The surface that this binder covers on the LexA repressor of Roseiflexus sp. is part helix and part strand, with loops between. Both parts offer nonpolar side chains with polar and charged groups close by. The binder is a helical miniprotein of 70 residues that meets them mainly through its second and third helices.

Target sequence: MRSSDQLSARQRDILGFIEEFTQEHGYPPSIREIQDGLRISSTSVVAYNLRALESKGLIDRDGRVSRGIKIKNMTPMPLSRAQGGRVPLLGVITAGQPLPNPEDTSTTAVEMIEVPVDLAPPEKLQNVYALKVRGHSMIDALIDDGDIVLMRYQETADNGQMVAVRIEDDNAVTLKRFYREGDKVRLQPANVTMEPIYVDAARVHIQGRVVGVLRSMW

Starting binder: SFQAILRERLAEFNPKQRPDFLLVLMDLMVDAHDQGMSYEQFMAEFNALHERMREFFAEEDRRERERRHH

Predicted structure:
Amino acid sequence: MRSSDQLSARQRDILGFIEEFTQEHGYPPSIREIQDGLRISSTSVVAYNLRALESKGLIDRDGRVSRGIKIKNMTPMPLSRAQGGRVPLLGVITAGQPLPNPEDTSTTAVEMIEVPVDLAPPEKLQNVYALKVRGHSMIDALIDDGDIVLMRYQETADNGQMVAVRIEDDNAVTLKRFYREGDKVRLQPANVTMEPIYVDAARVHIQGRVVGVLRSMW
Amino acid sequence: SFQAILRERLAEFNPKQRPDFLLVLMDLMVDAHDQGMSYEQFMAEFNALHERMREFFAEEDRRERERRHH
Repeated sequence: MRSSDQLSARQRDILGFIEEFTQEHGYPPSIREIQDGLRISSTSVVAYNLRALESKGLIDRDGRVSRGIKIKNMTPMPLSRAQGGRVPLLGVITAGQPLPNPEDTSTTAVEMIEVPVDLAPPEKLQNVYALKVRGHSMIDALIDDGDIVLMRYQETADNGQMVAVRIEDDNAVTLKRFYREGDKVRLQPANVTMEPIYVDAARVHIQGRVVGVLRSMW
Repeated sequence: SFQAILRERLAEFNPKQRPDFLLVLMDLMVDAHDQGMSYEQFMAEFNALHERMREFFAEEDRRERERRHH
């Protein structure tokens, strides 16, 4: 009998949602209902995890039938719900000028950054990761060495958003406020006394949006 | 460095697929952290995940193409 201990937290939540929905309604949920009920950002992520559960023998699916999901009988496990959110630390960002390769000192696999619920509820942390700031060249964004920047992955931006951006002829990633002005983009430093950079929109590559900054004052 | 490897692997997906891959990767990273995986164990799981996601997206693309023709 396969153990549900080998499931991700998202997979456990999906199984639990299907069970509770089916008991309440008398029929299983659709993919969209799973997405909405668990606030998952994409139906493709739901579909991927349903495929993973099927391959593990925990559900059966009939793709020809609407609502064709069936949970196989197994001992239920309590849903695991973490209070507050955690985001993975994916690396280091340097602004302005690239540093030679980030310092390679980690022998641990994955570090996590705790995000207080008052800063962001856990559902808002989907596609959010952390970067540690190295050096002082992010000062024009009022972000300094040692800060943790919370980034939401996205390749587009709305006017006024603080973004991690690379200009095509530049190897460096920088943090600026983004403004689209016709065929040009104005990249504005957070320090308004600093001059903006005007760049053709085709040369601007957005890598993410800043959604928070964590700073230790110890 | 993992950051450099991740950039290369993300580039193999189209822009609509990248946030989906990243979200599933973050689920793996939570598991890796909670289980205390070594770097080698995590990289093996990461590479396996990357391959599974490539296969998944290829199948989604195939099914979407078939629906347009039917």

All structures and outcomes here are computed predictions, not measurements. Each mutant is compared with the parent, the best design so far.

The change M53S shortens a methionine in binder helix 3 that rests against target Y48. The result is predicted to be a far worse binder, and M53 stays. Serine hardly reaches the ring, and binder R52 loses its hydrogen bond to the same tyrosine. A long nonpolar side chain seems better suited to covering this aromatic surface.

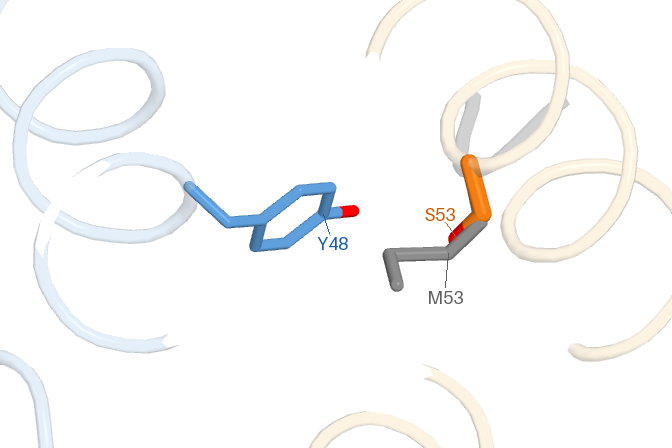
M53S beside target Y48, with the old side chain in gray, the new one in orange and the target in blue. Dashes in these pictures mark polar contacts in a single prediction; the text goes by what most predictions agree on, which may be fewer bonds.

V24A trims a helix 2 valine lying against target V45 and Y48, while S38Q lengthens a loop serine that grazes target A109. This mutant is expected to bind much less strongly and is discarded. It has no reliably modelled pose. Lost nonpolar packing at position 24 is a plausible cause, but the two effects cannot be separated.

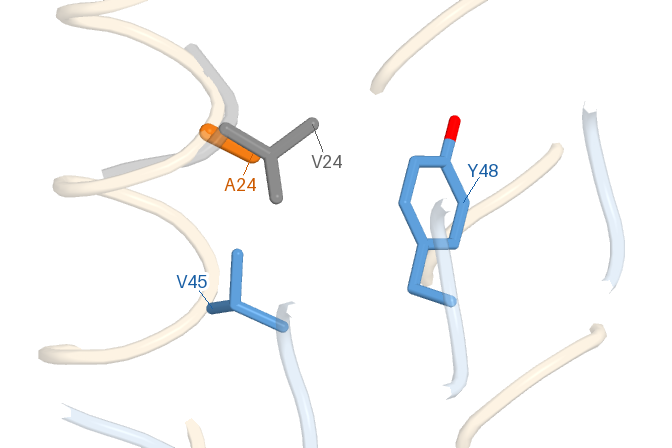
V24A with target V45 and Y48.

L23E puts an acid in place of a helix 2 leucine that touches target R10, V45 and Q126. With it applied, predicted binding is reduced, so the parent stands. The glutamate forms a salt bridge with target R10 and hydrogen bonds to target S41, but leaves Q126. These polar contacts may not repay the cost of stripping water from a carboxylate.

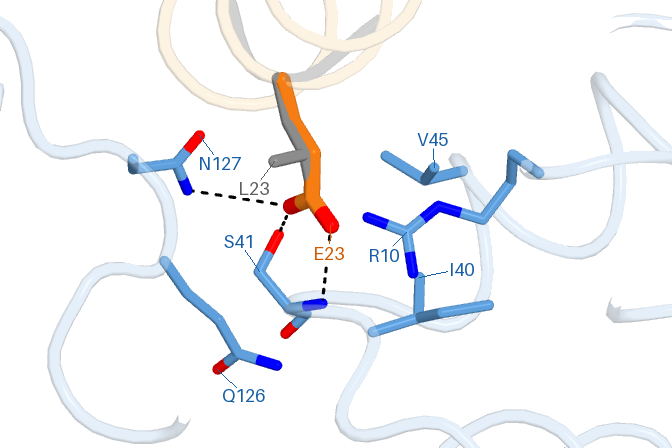
L23E among target R10, S41, V45 and Q126.

In helix 2, R18Y replaces an arginine that lies on target Y153 and pairs with target E155, and H33R replaces a histidine touching target V110 and M112. The predicted outcome is a large loss of binding, and neither is kept. The binder cannot be placed with confidence, so the fault could lie with a missing salt bridge, a new charge beside nonpolar residues, or both.

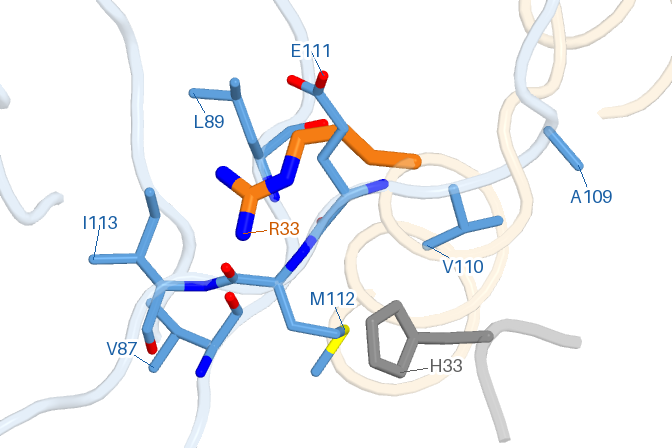
H33R, laid onto the parent's pose, near target V110, E111 and M112.

D27Q neutralizes the helix 2 aspartate paired with target R10, and E59F makes an aromatic of the helix 3 glutamate lying against target R51. The expected consequence is greatly weakened binding, and both are dropped. No dependable pose emerges. Each change removes an acid beside an arginine, which suggests a poorer match of charges.

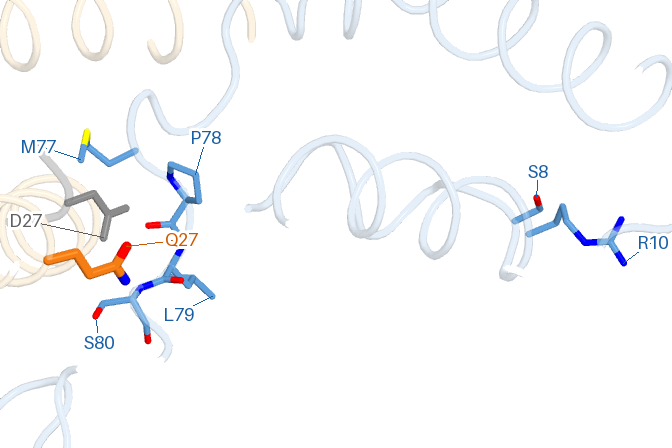
D27Q with target S8, R10 and M77 to S80.

E55M alters a helix 3 glutamate that only brushes target R51. It is predicted to be a neutral change, and the parent is retained. Methionine finds no lasting partner, although the backbone of binder L23 gains a hydrogen bond to target N127. Position 55 appears too peripheral to matter much.

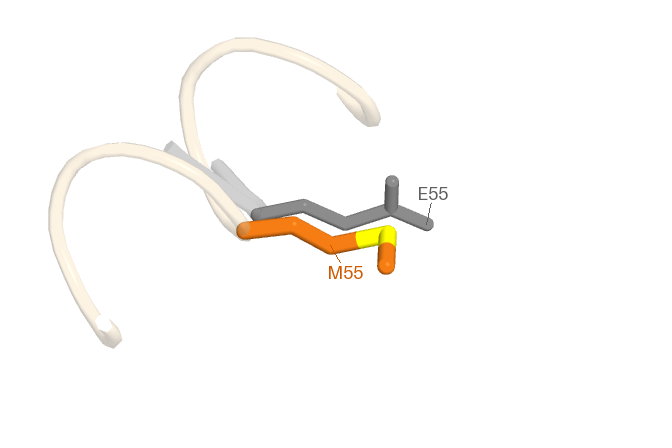
E55M, with no target residue close enough to draw.

R52I exchanges the helix 3 arginine that hydrogen-bonds to target Y48 for a branched hydrocarbon. The mutant is expected to bind far less strongly and is set aside. Without a trustworthy pose the cause is uncertain, but the site may prefer a long, flexible or positively charged side chain.

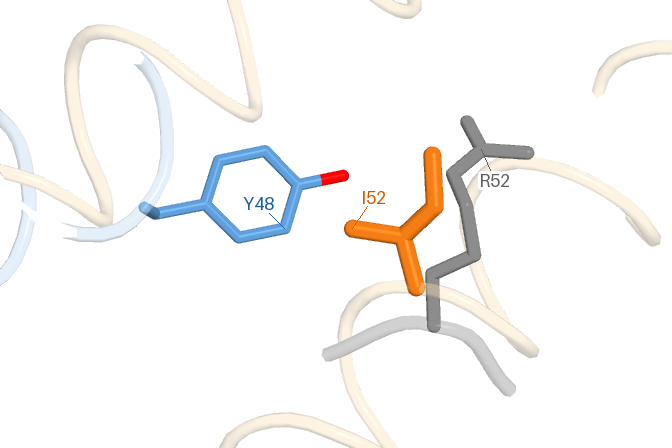
R52I, laid onto the parent's pose, beside target Y48.

M53I and E60T both fall in helix 3, where the methionine covers target Y48 and the glutamate hydrogen-bonds to target S44. With both applied, predicted binding is much reduced, and the parent stands. The model settles on no clear pose. Both new residues are shorter and branch near the backbone, which could cost reach as well as helix stability.

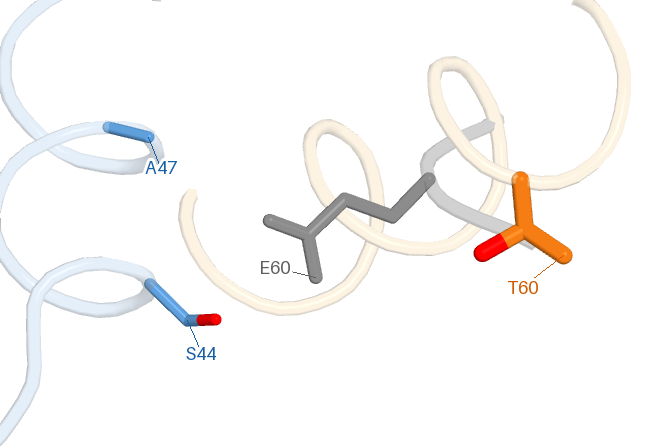
E60T, laid onto the parent's pose, near target S44 and A47.

M26E and H33E place acids in helix 2, where the methionine touches target P88, N127 and Y129 and the histidine touches target V110 and M112. The computed outcome is a large loss of binding, so neither carries forward. No reliable pose is found. Burying charge against these largely uncharged patches is a likely penalty, though either change could dominate.

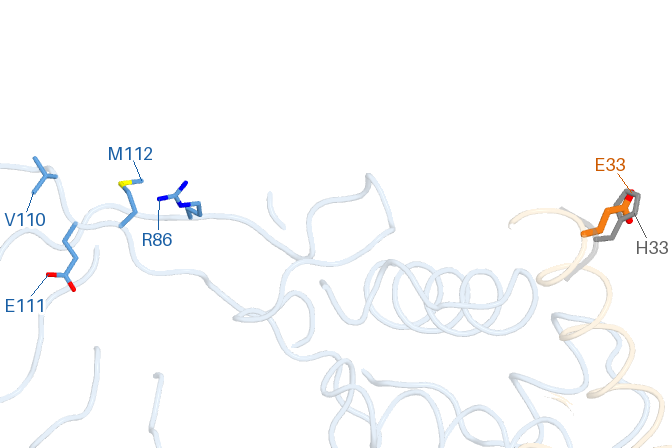
H33E with target R86, V110, E111 and M112.

E60R reverses the charge of the helix 3 residue bonded to target S44. The predicted consequence is severely weakened binding, and E60 stays. Arginine still bonds to that serine, but contacts shift elsewhere. Binder D20 trades target V45 for S44, and binder V30 meets target M112, while binder L23 and F56 lose their packing against target R10 and R51, respectively. The larger, positive residue may unsettle the way the helices sit.

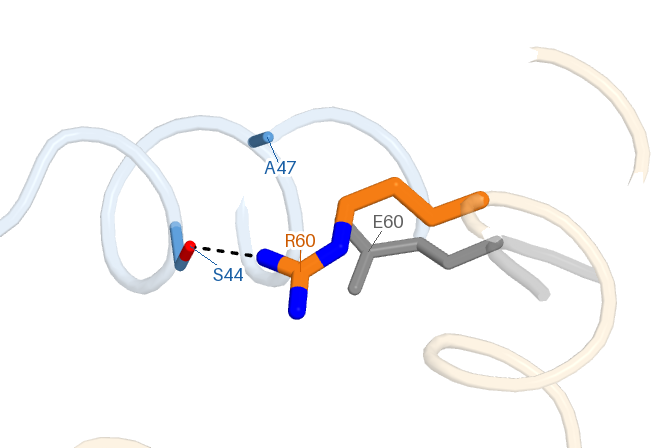
E60R near target S44 and A47.

R18P substitutes proline for the helix 2 arginine that engages target Y153 and E155. This is predicted to be a far worse binder, and it is not kept. Its pose is unresolved, but proline cannot form the salt bridge and may distort the backbone. The earlier mutant containing R18Y also lacks this charge.

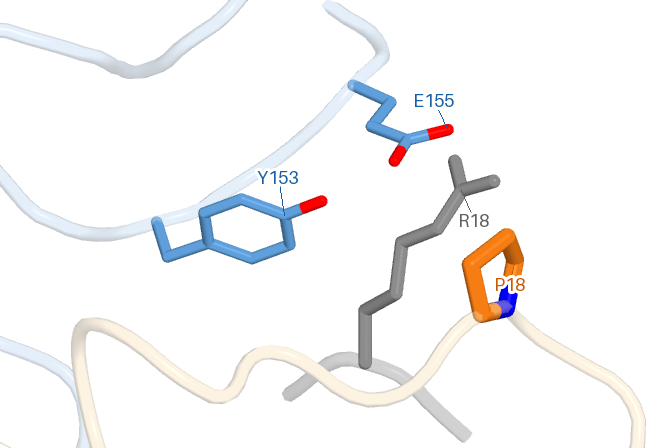
R18P, laid onto the parent's pose, with target Y153 and E155.

P19S replaces the adjacent helix 2 proline, which also lies against target Y153. The mutant is predicted to bind less strongly, so proline remains. Serine still touches the tyrosine, and binder K16 gains a hydrogen bond to target S44, so the contacts do not explain the decline. Proline's rigidity may help shape this end of the helix.

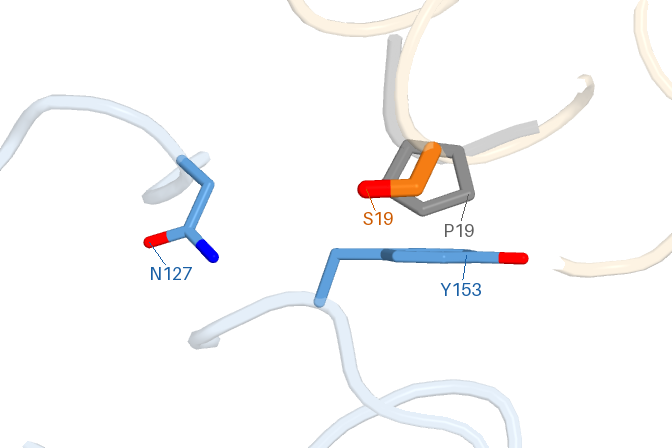
P19S with target N127 and Y153.

L23E returns together with D31Y, both in helix 2. The parent's leucine touches target R10, V45 and Q126, while its aspartate skims target S8. With the pair applied, binding is expected to be maintained, and the parent is unchanged. Binder E23 again engages target R10 and S41, binder Y31 lies against target Q6 and L7, and binder Q3 meets target G91. Since L23E alone fares worse, the tyrosine appears to compensate, perhaps through its added packing.

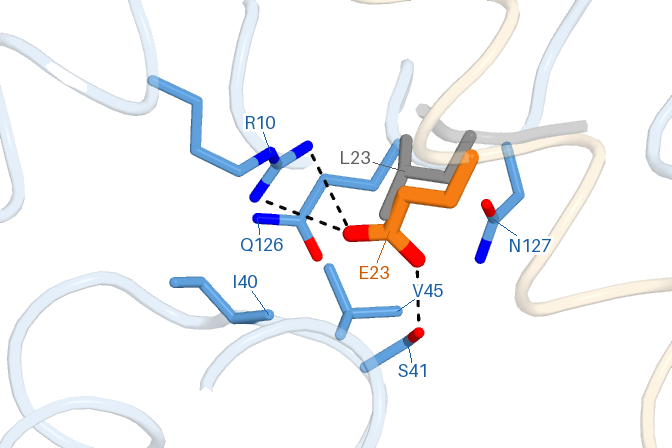
L23E in the double mutant, among target R10, S41, V45 and Q126.

F56W enlarges a helix 3 ring seated among target S44, A47, Y48 and R51. The modelled outcome is a large loss of binding, and F56 is retained. Tryptophan touches target T43, S44 and A47 but gives up Y48 and R51. It seems too bulky for the seat that phenylalanine occupies.

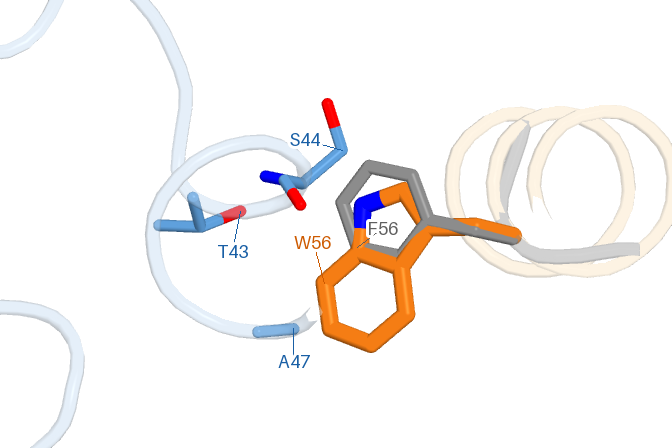
F56W, with the parent laid onto the new pose, near target T43, S44 and A47.

F2L changes a helix 1 residue in marginal contact with target L90, and R52K changes the helix 3 arginine bonded to target Y48. The predicted consequence is strengthened binding, and this mutant becomes the parent. The new residues only graze those partners. The backbone of binder L23 gains a hydrogen bond to target N127, as it does in the neutral E55M, and binder F56 loses contact with target R51. These contacts do not explain the gain, and neither change can be credited alone. Lysine does preserve the positive charge and flexibility that isoleucine lacks, which may matter more than the bond to the tyrosine.

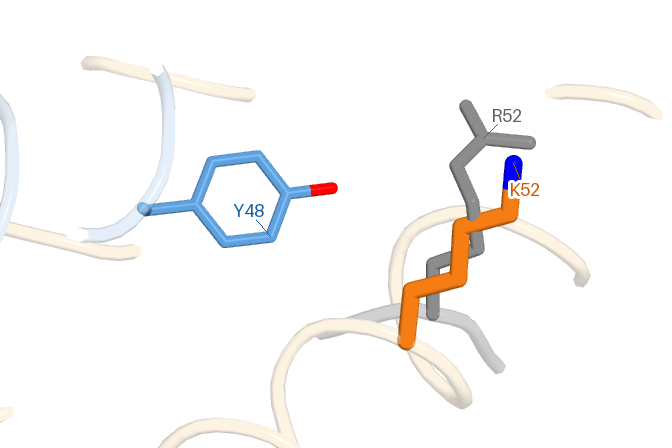
R52K beside target Y48.

M26Q puts an amide in helix 2, where the new parent's methionine touches target P88, N127, V128 and Y129. The result is predicted to be a better binder, and it is adopted. Glutamine hydrogen-bonds to the backbone of target L125 and N127. Similar in length to methionine, it likely satisfies these polar groups without the charge that glutamate brings.

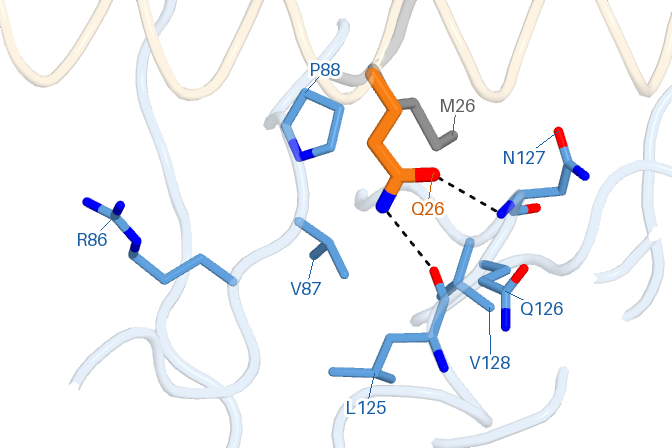
M26Q among target P88, L125, N127 and V128.

The best design overall carries F2L, M26Q and R52K. Its interface is confidently modelled, and it is predicted to bind more strongly than the starting binder.

Final binder: SLQAILRERLAEFNPKQRPDFLLVLQDLMVDAHDQGMSYEQFMAEFNALHEKMREFFAEEDRRERERRHH

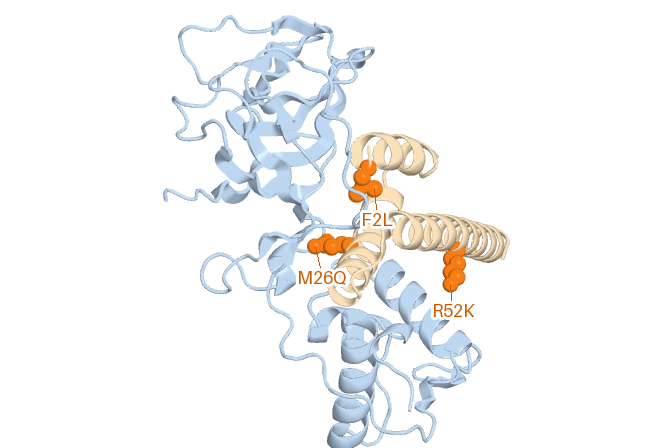
The final complex, with the target pale blue, the binder pale orange and the changed side chains as orange spheres.

The predictions favor a binder that covers target V45 and Y48 with fitted nonpolar side chains, here L23, V24, L49, M53 and F56. Binder M29, V30, H33 and F42 cover a second patch around target P88, L90, V110 and M112, while binder R18, P19 and L22 lie against target Y153. Binder R18, D27 and D34 complement the charges of target E155, R10 and R86, respectively, though several of these roles rest on modelled contacts or paired changes alone.

They also favor a neutral amide at binder position 26 to meet the target's backbone, a flexible basic residue at 52, and glutamate at 60. The changes to avoid are shrinking 53 to serine, enlarging the ring at 56, introducing an uncompensated acid at 23, reversing the charge at 60, and giving up the arginine and proline at 18 and 19.